The target was an AsnC family transcriptional regulator from Halobacteria.

Target sequence: MVEAYVMITAAAGTARTVAETISELDEVSRARIIAGEFDIIAEVEAASNQELLSVVTEDIQSIENVGHTRTCIVLE

Starting nanobody, numbered sequentially along the chain: EVQLVESGGGLVQAGGSLRLSCAASGFAFRYANTYWYRQAPGKEREWVAAIYSKGDTYYADSVKGRFTISRDNSKNTVYLQMNSLKPEDTAVYYCNVKARVDVFERESYWGQGTQVTVSS

Modelled complex:
């Protein structure tokens, strides 16, 4: 299994709704609303790097009101 | 209260087969992702297979083509069919589920494990 943190920006006023939608994804174990450059941090677990890329690009980035994402892969 | 009970482990000769079961209760099993892990003596626990709530399956390279994960939502049970067993498959096998605990979070729960021993 591959584990990652994905930081997400969301359109103003939409962070809670976006976080709820992200949390429904099978590969997402937790999503939290945060303050700073990003609005949401999601904990993602995937079977492979290919699945992780698919989750970020096809599932997360396609959500209405999602702006930019940044993925940090857990090494240990 | 979440409970996971594995069964089906035992001693088998190399080339043999075993079927593991994990009976689950205390959460909405239909929506949980389910996994098998194993731990050999002196080694770290390693992932073996996954079946997501939507039915997608994934396998570690070491077991592809030999092991099959499946689930039966009517029985709240996940299975691992292990064929062509090898001595290196000897381990304690753990059931793991990721079950929703609120709108933003799933939590990970573990069974107690079942011993699989493959003799040559």

All structures and binding outcomes described here were computed rather than measured.

## Variant 1: Y52F and T57I

Two CDR2 substitutions, Y52F and T57I, came out ahead of the starting nanobody in the prediction and became the reference. Without its hydroxyl, the ring at 52 lost its hydrogen bond to target Glu51, but it still packed against Asp26 and Glu27 and now met Met1. Neither residue at 57 touched the target consistently. Elsewhere in the binder, Tyr35 engaged target Glu45 and Lys54 gained a backbone hydrogen bond to Asp26, while Val103 loosened from Glu20. Neither substitution could be credited alone.

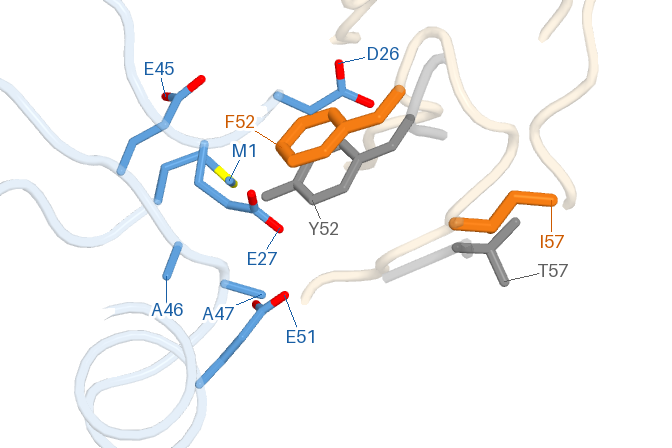
Y52F and T57I with target Met1, Asp26, Glu27 and Glu51, showing old side chains in gray, new ones in orange and target residues in blue. Dashes in these pictures mark polar contacts in a single prediction; the text goes by what most predictions agree on, which may be fewer bonds.

## Variant 2: F52H and K98R

Combining F52H with K98R in CDR3 produced a large predicted loss. In the reference, Phe52 lay against target Met1, Asp26 and Glu27, and Lys98 formed a salt bridge with Glu45. Histidine is smaller and more polar than phenylalanine, while arginine carries its charge on a bulkier group. The variant could not be placed reliably, leaving the cause open.

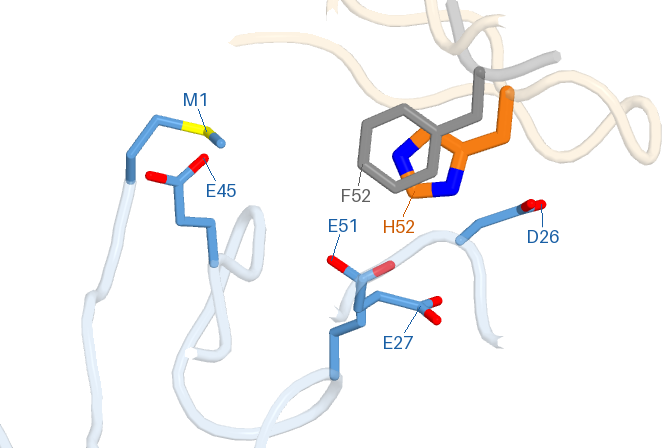
F52H with target Met1, Asp26 and Glu27.

## Variant 3: Y35K, Y58E, F104M and E105L

With Y35K, Y58E, F104M and E105L, the nanobody came out far behind in the prediction. Its Tyr35 in CDR1 and Tyr58 in CDR2 had hydrogen-bonded to target Glu45 and Glu51, respectively. In CDR3, Phe104 had covered a target helix and Glu105 had paired with Arg30. No dependable complex emerged, plausibly because so much aromatic surface and a salt bridge were removed together.

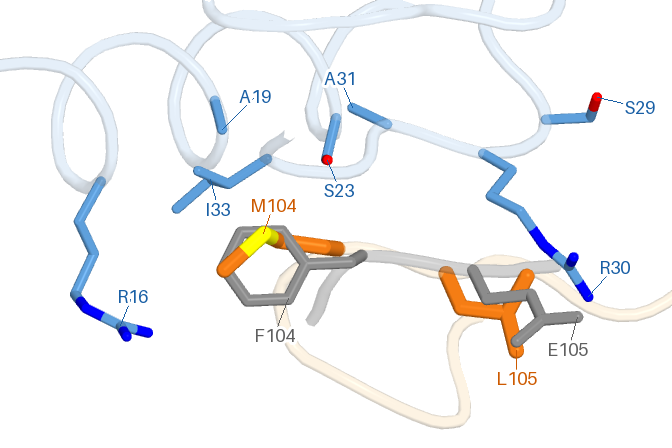
F104M and E105L with target Arg16, Ala19 and Arg30.

## Variant 4: R106K

The CDR3 substitution R106K gave a predicted gain and was carried forward. Arg106 had hydrogen-bonded to the backbone of target Leu25 and Val28 and formed a salt bridge with Asp26. Lysine exchanged that bridge for a bond to the Asp26 backbone, keeping the other bonds and the packing and main-chain pairing with Ser29. Its compact ammonium group may have suited this loop's carbonyl oxygens better than arginine's flat guanidinium.

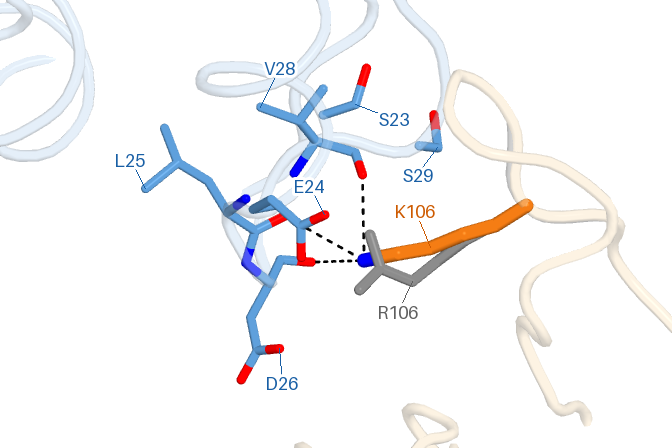
R106K with target Leu25, Asp26, Val28 and Ser29.

## Variant 5: R100Y

A large predicted loss followed R100Y in CDR3, and the binding mode became uncertain. Binder Arg100 had hydrogen-bonded to the backbone of target Ser23, near the end of a helix. Such sites often favor positive charge, which a neutral, rigid tyrosine could not supply.

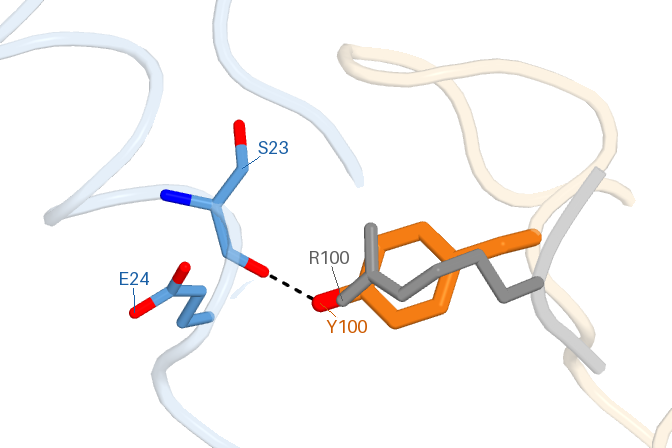
R100Y with target Ser23 and Glu24.

## Variant 6: Y35F, F52V, K98R and R100S

The combination of Y35F, F52V, K98R and R100S fell far behind the reference in the prediction. It altered both binder partners of target Glu45, removed the ring beside Met1 and Asp26, and shortened the side chain that had reached Ser23. Without a trustworthy model of the complex, these effects could not be separated.

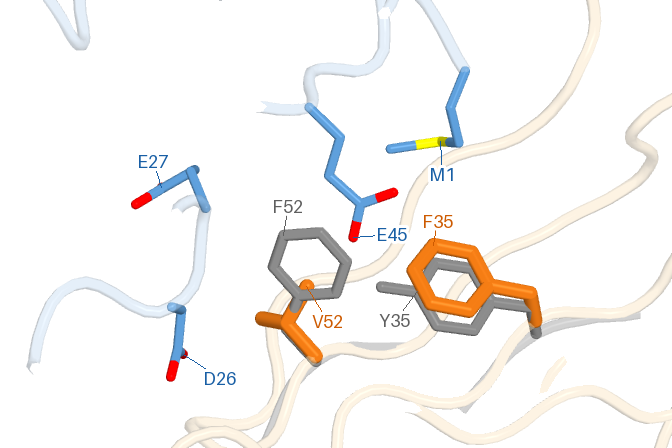
Y35F and F52V laid onto the reference pose, with target Met1, Asp26 and Glu45.

## Variant 7: F52K, K54Y, R100Y and V103L

For F52K, K54Y, R100Y and V103L, the prediction was a large loss. Binder Phe52 and Lys54 had both packed against target Asp26, whereas Val103 only grazed Glu20 and Ser23. No convincing placement was found. Since R100Y had been severely unfavorable alone, little could be learned about its companions.

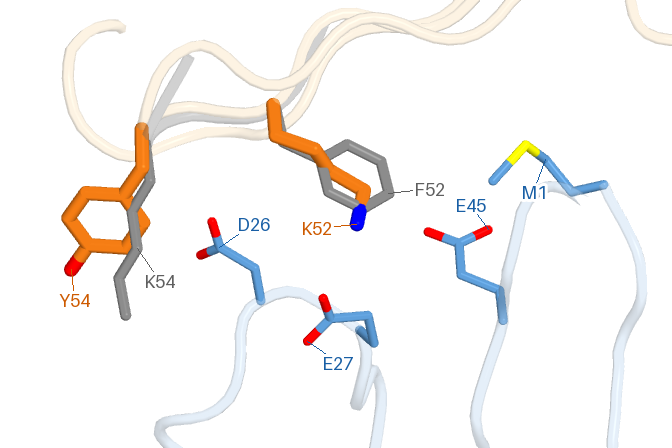
F52K and K54Y laid onto the reference pose, with target Met1, Asp26 and Glu27.

## Variant 8: F52W and K98Q

Pairing F52W with K98Q left the variant far behind in the prediction. Tryptophan enlarged the ring that had rested on target Met1 and Asp26, and glutamine removed the charge that had paired with Glu45. The modelled complex was too uncertain to show whether either residue was unsuitable in itself.

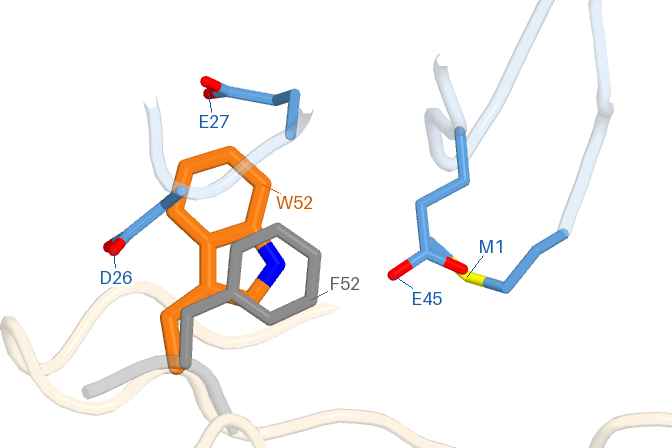
F52W laid onto the reference pose, with target Met1, Asp26 and Glu27.

## Variant 9: S53A and K98Q

S53A with K98Q brought a large predicted loss. Alanine lacked the hydroxyl of Ser53, a CDR2 residue that had hydrogen-bonded to target Asp26, and glutamine could not form a salt bridge with Glu45. Weakening both polar contacts together may explain why no reliable binding mode remained.

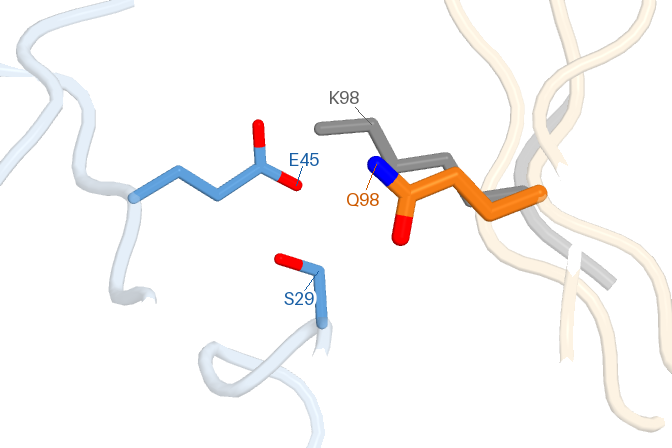
K98Q laid onto the reference pose, with target Ser29 and Glu45.

## Variant 10: F104S

On its own, F104S came out far behind in the prediction. Binder Phe104 had packed against Arg16, Ala19 and Glu20 of the target helix, while its main chain paired with Ala31 in a strand. Serine could in principle keep that pairing, so the loss of a credible complex probably reflected the missing nonpolar bulk.

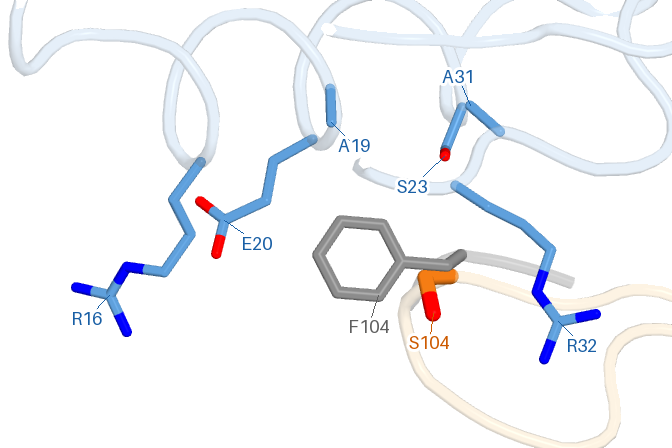
F104S with target Arg16, Ala19, Glu20 and Ala31.

## Variant 11: F52R and E105Q

The predicted loss from F52R and E105Q was large. Arginine offered a charge complementary to target Asp26 and Glu27 but removed the ring packed against Met1, while glutamine gave up the salt bridge to Arg30. The variant's position on the target was unresolved, so either change could have been responsible.

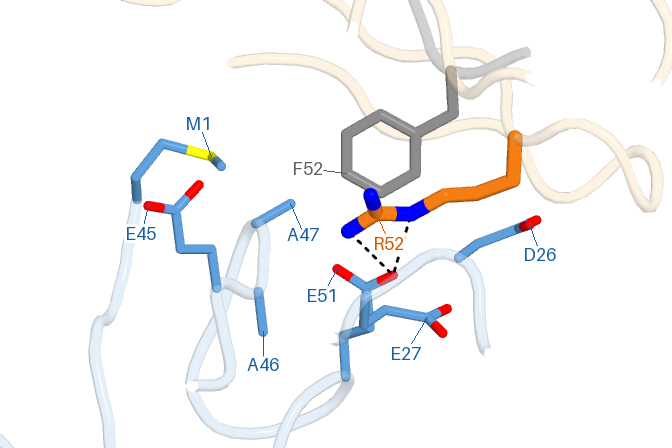
F52R with target Met1, Asp26 and Glu27.

## Variant 12: Y31D, Y35L, F52W and K98Q

Together, Y31D, Y35L, F52W and K98Q came out ahead in the prediction and became the reference. Binder Trp52 packed against target Met1, Asp26 and Glu27 and hydrogen-bonded to Glu51, which phenylalanine's ring could not do. Gln98 replaced the salt bridge to Glu45 with a hydrogen bond. Leu35 gave up tyrosine's contacts with Glu45 and only brushed Met1, and Lys106 no longer packed on Ser29. Position 31 in CDR1 made no lasting contact before or after.

Because F52W and K98Q had fared so poorly in variant 8, the difference lay in Y31D, Y35L or both. The smaller leucine may have made room for tryptophan, although this was not tested separately.

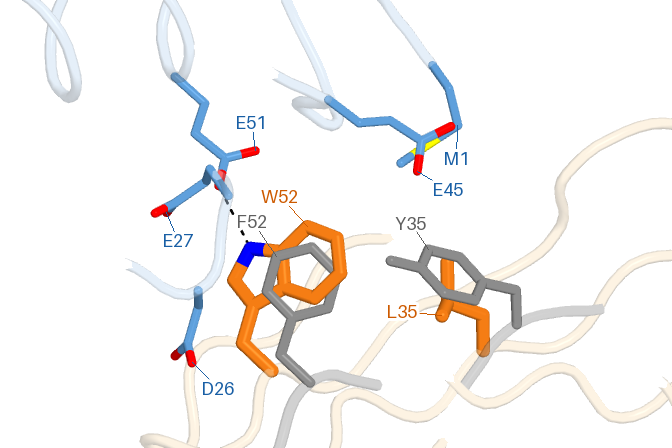
F52W and Y35L with target Met1, Asp26, Glu27, Glu45 and Glu51.

## Variant 13: R100Y

Introduced into the updated reference, R100Y again gave a large predicted loss. Binder Arg100 had still been bonded to the backbone of target Ser23, and without it the complex could not be modelled with confidence. The preference for arginine over tyrosine thus held in both backgrounds.

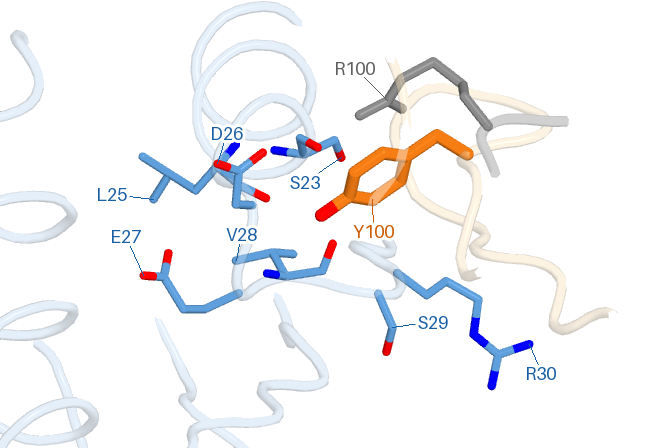
R100Y laid onto the reference pose, with target Ser23, Leu25 and Asp26.

## Variant 14: N33G

The CDR1 substitution N33G put the nanobody far behind in the prediction. Asn33 had hydrogen-bonded to the backbone of target Asp26, whereas glycine made no persistent contact. Binder Lys54 also lost its packing on Asp26, and Tyr58 its bond to Glu51. New backbone hydrogen bonds from Ser53 to Asp26 and Val103 to Ser23 did not compensate, suggesting that the asparagine helped to position the surrounding interface.

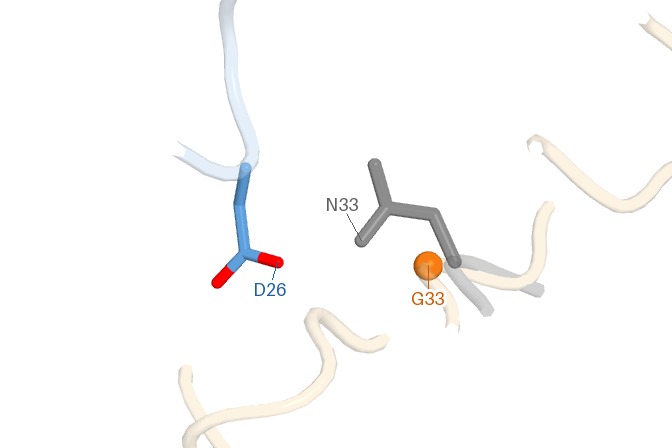
N33G with target Asp26.

## Variant 15: Q98E and E105I

Q98E and E105I resulted in a predicted loss. Where binder Gln98 had hydrogen-bonded to target Glu45, Glu98 set one negative charge beside another, the likeliest cause. Ile105 packed against Arg30, as glutamate had done. Binder Phe104 and Lys106 gained packing on Ala31 and Ser29, respectively, while Val103 lost its contact with Glu20.

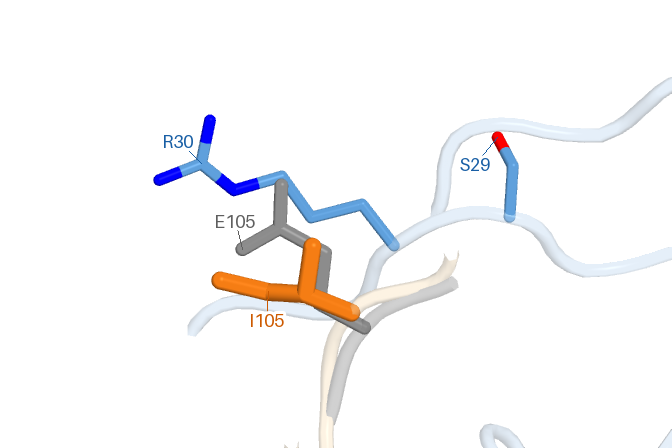
E105I with target Ser29 and Arg30.

## Variant 16: N33Y, L35I, Y58M and F104L

The set N33Y, L35I, Y58M and F104L came out far behind in the prediction. Binder Tyr33 gave up the bond to the target's Asp26 backbone, instead packing on Asp26 and Glu27 and bonding to Glu51. Ile35 reached Ala47, but Met58 lost tyrosine's hold on Ala47 and Glu51, and Leu104 kept phenylalanine's contacts except with Arg16. Target Met1 lost binder Trp47 and Trp52 and met Tyr37 instead. The new contacts apparently did not offset those lost in this rearrangement.

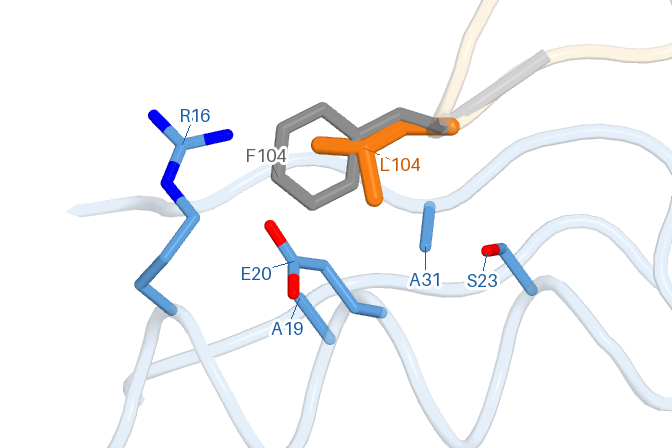
F104L with target Arg16, Ala19, Glu20 and Ala31.

## The final design

Variant 12 was the best design overall, with a confidently modelled interface and a large predicted gain over the start. It carried Y31D, Y35L, Y52W, T57I, K98Q and R106K.

Final sequence: EVQLVESGGGLVQAGGSLRLSCAASGFAFRDANTLWYRQAPGKEREWVAAIWSKGDIYYADSVKGRFTISRDNSKNTVYLQMNSLKPEDTAVYYCNVQARVDVFEKESYWGQGTQVTVSS

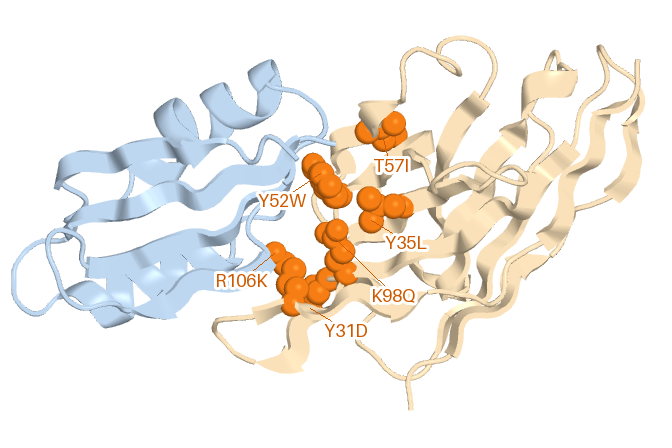
The final complex, with the target in pale blue, the binder in pale orange and side chains differing from the start as orange spheres.

The predictions favored a binder that supplied hydrogen bonds to the target's Ser23 to Val28 segment. Single substitutions supported Asn33 over glycine, Arg100 over tyrosine and Lys106 over arginine, each bonding to the target backbone. They also supported a large nonpolar side chain at binder position 104, with phenylalanine covering target Arg16, Ala19 and Glu20.

Combined substitutions gave less certain support to aromatic residues at binder positions 52 and 58, which, with framework Trp47, covered the surface around target Met1, Ala47 and Glu51. Binder Ser53 and Lys54 held target Asp26, and position 105 packed against Arg30. Opposite target Glu45, the predictions favored a donor at 98, either lysine or glutamine, although Gln98 and Trp52 came out ahead only alongside Asp31 and Leu35. They argued against an acid at 98, and against stripping side chains from positions 33 and 104 or placing tyrosine at 100.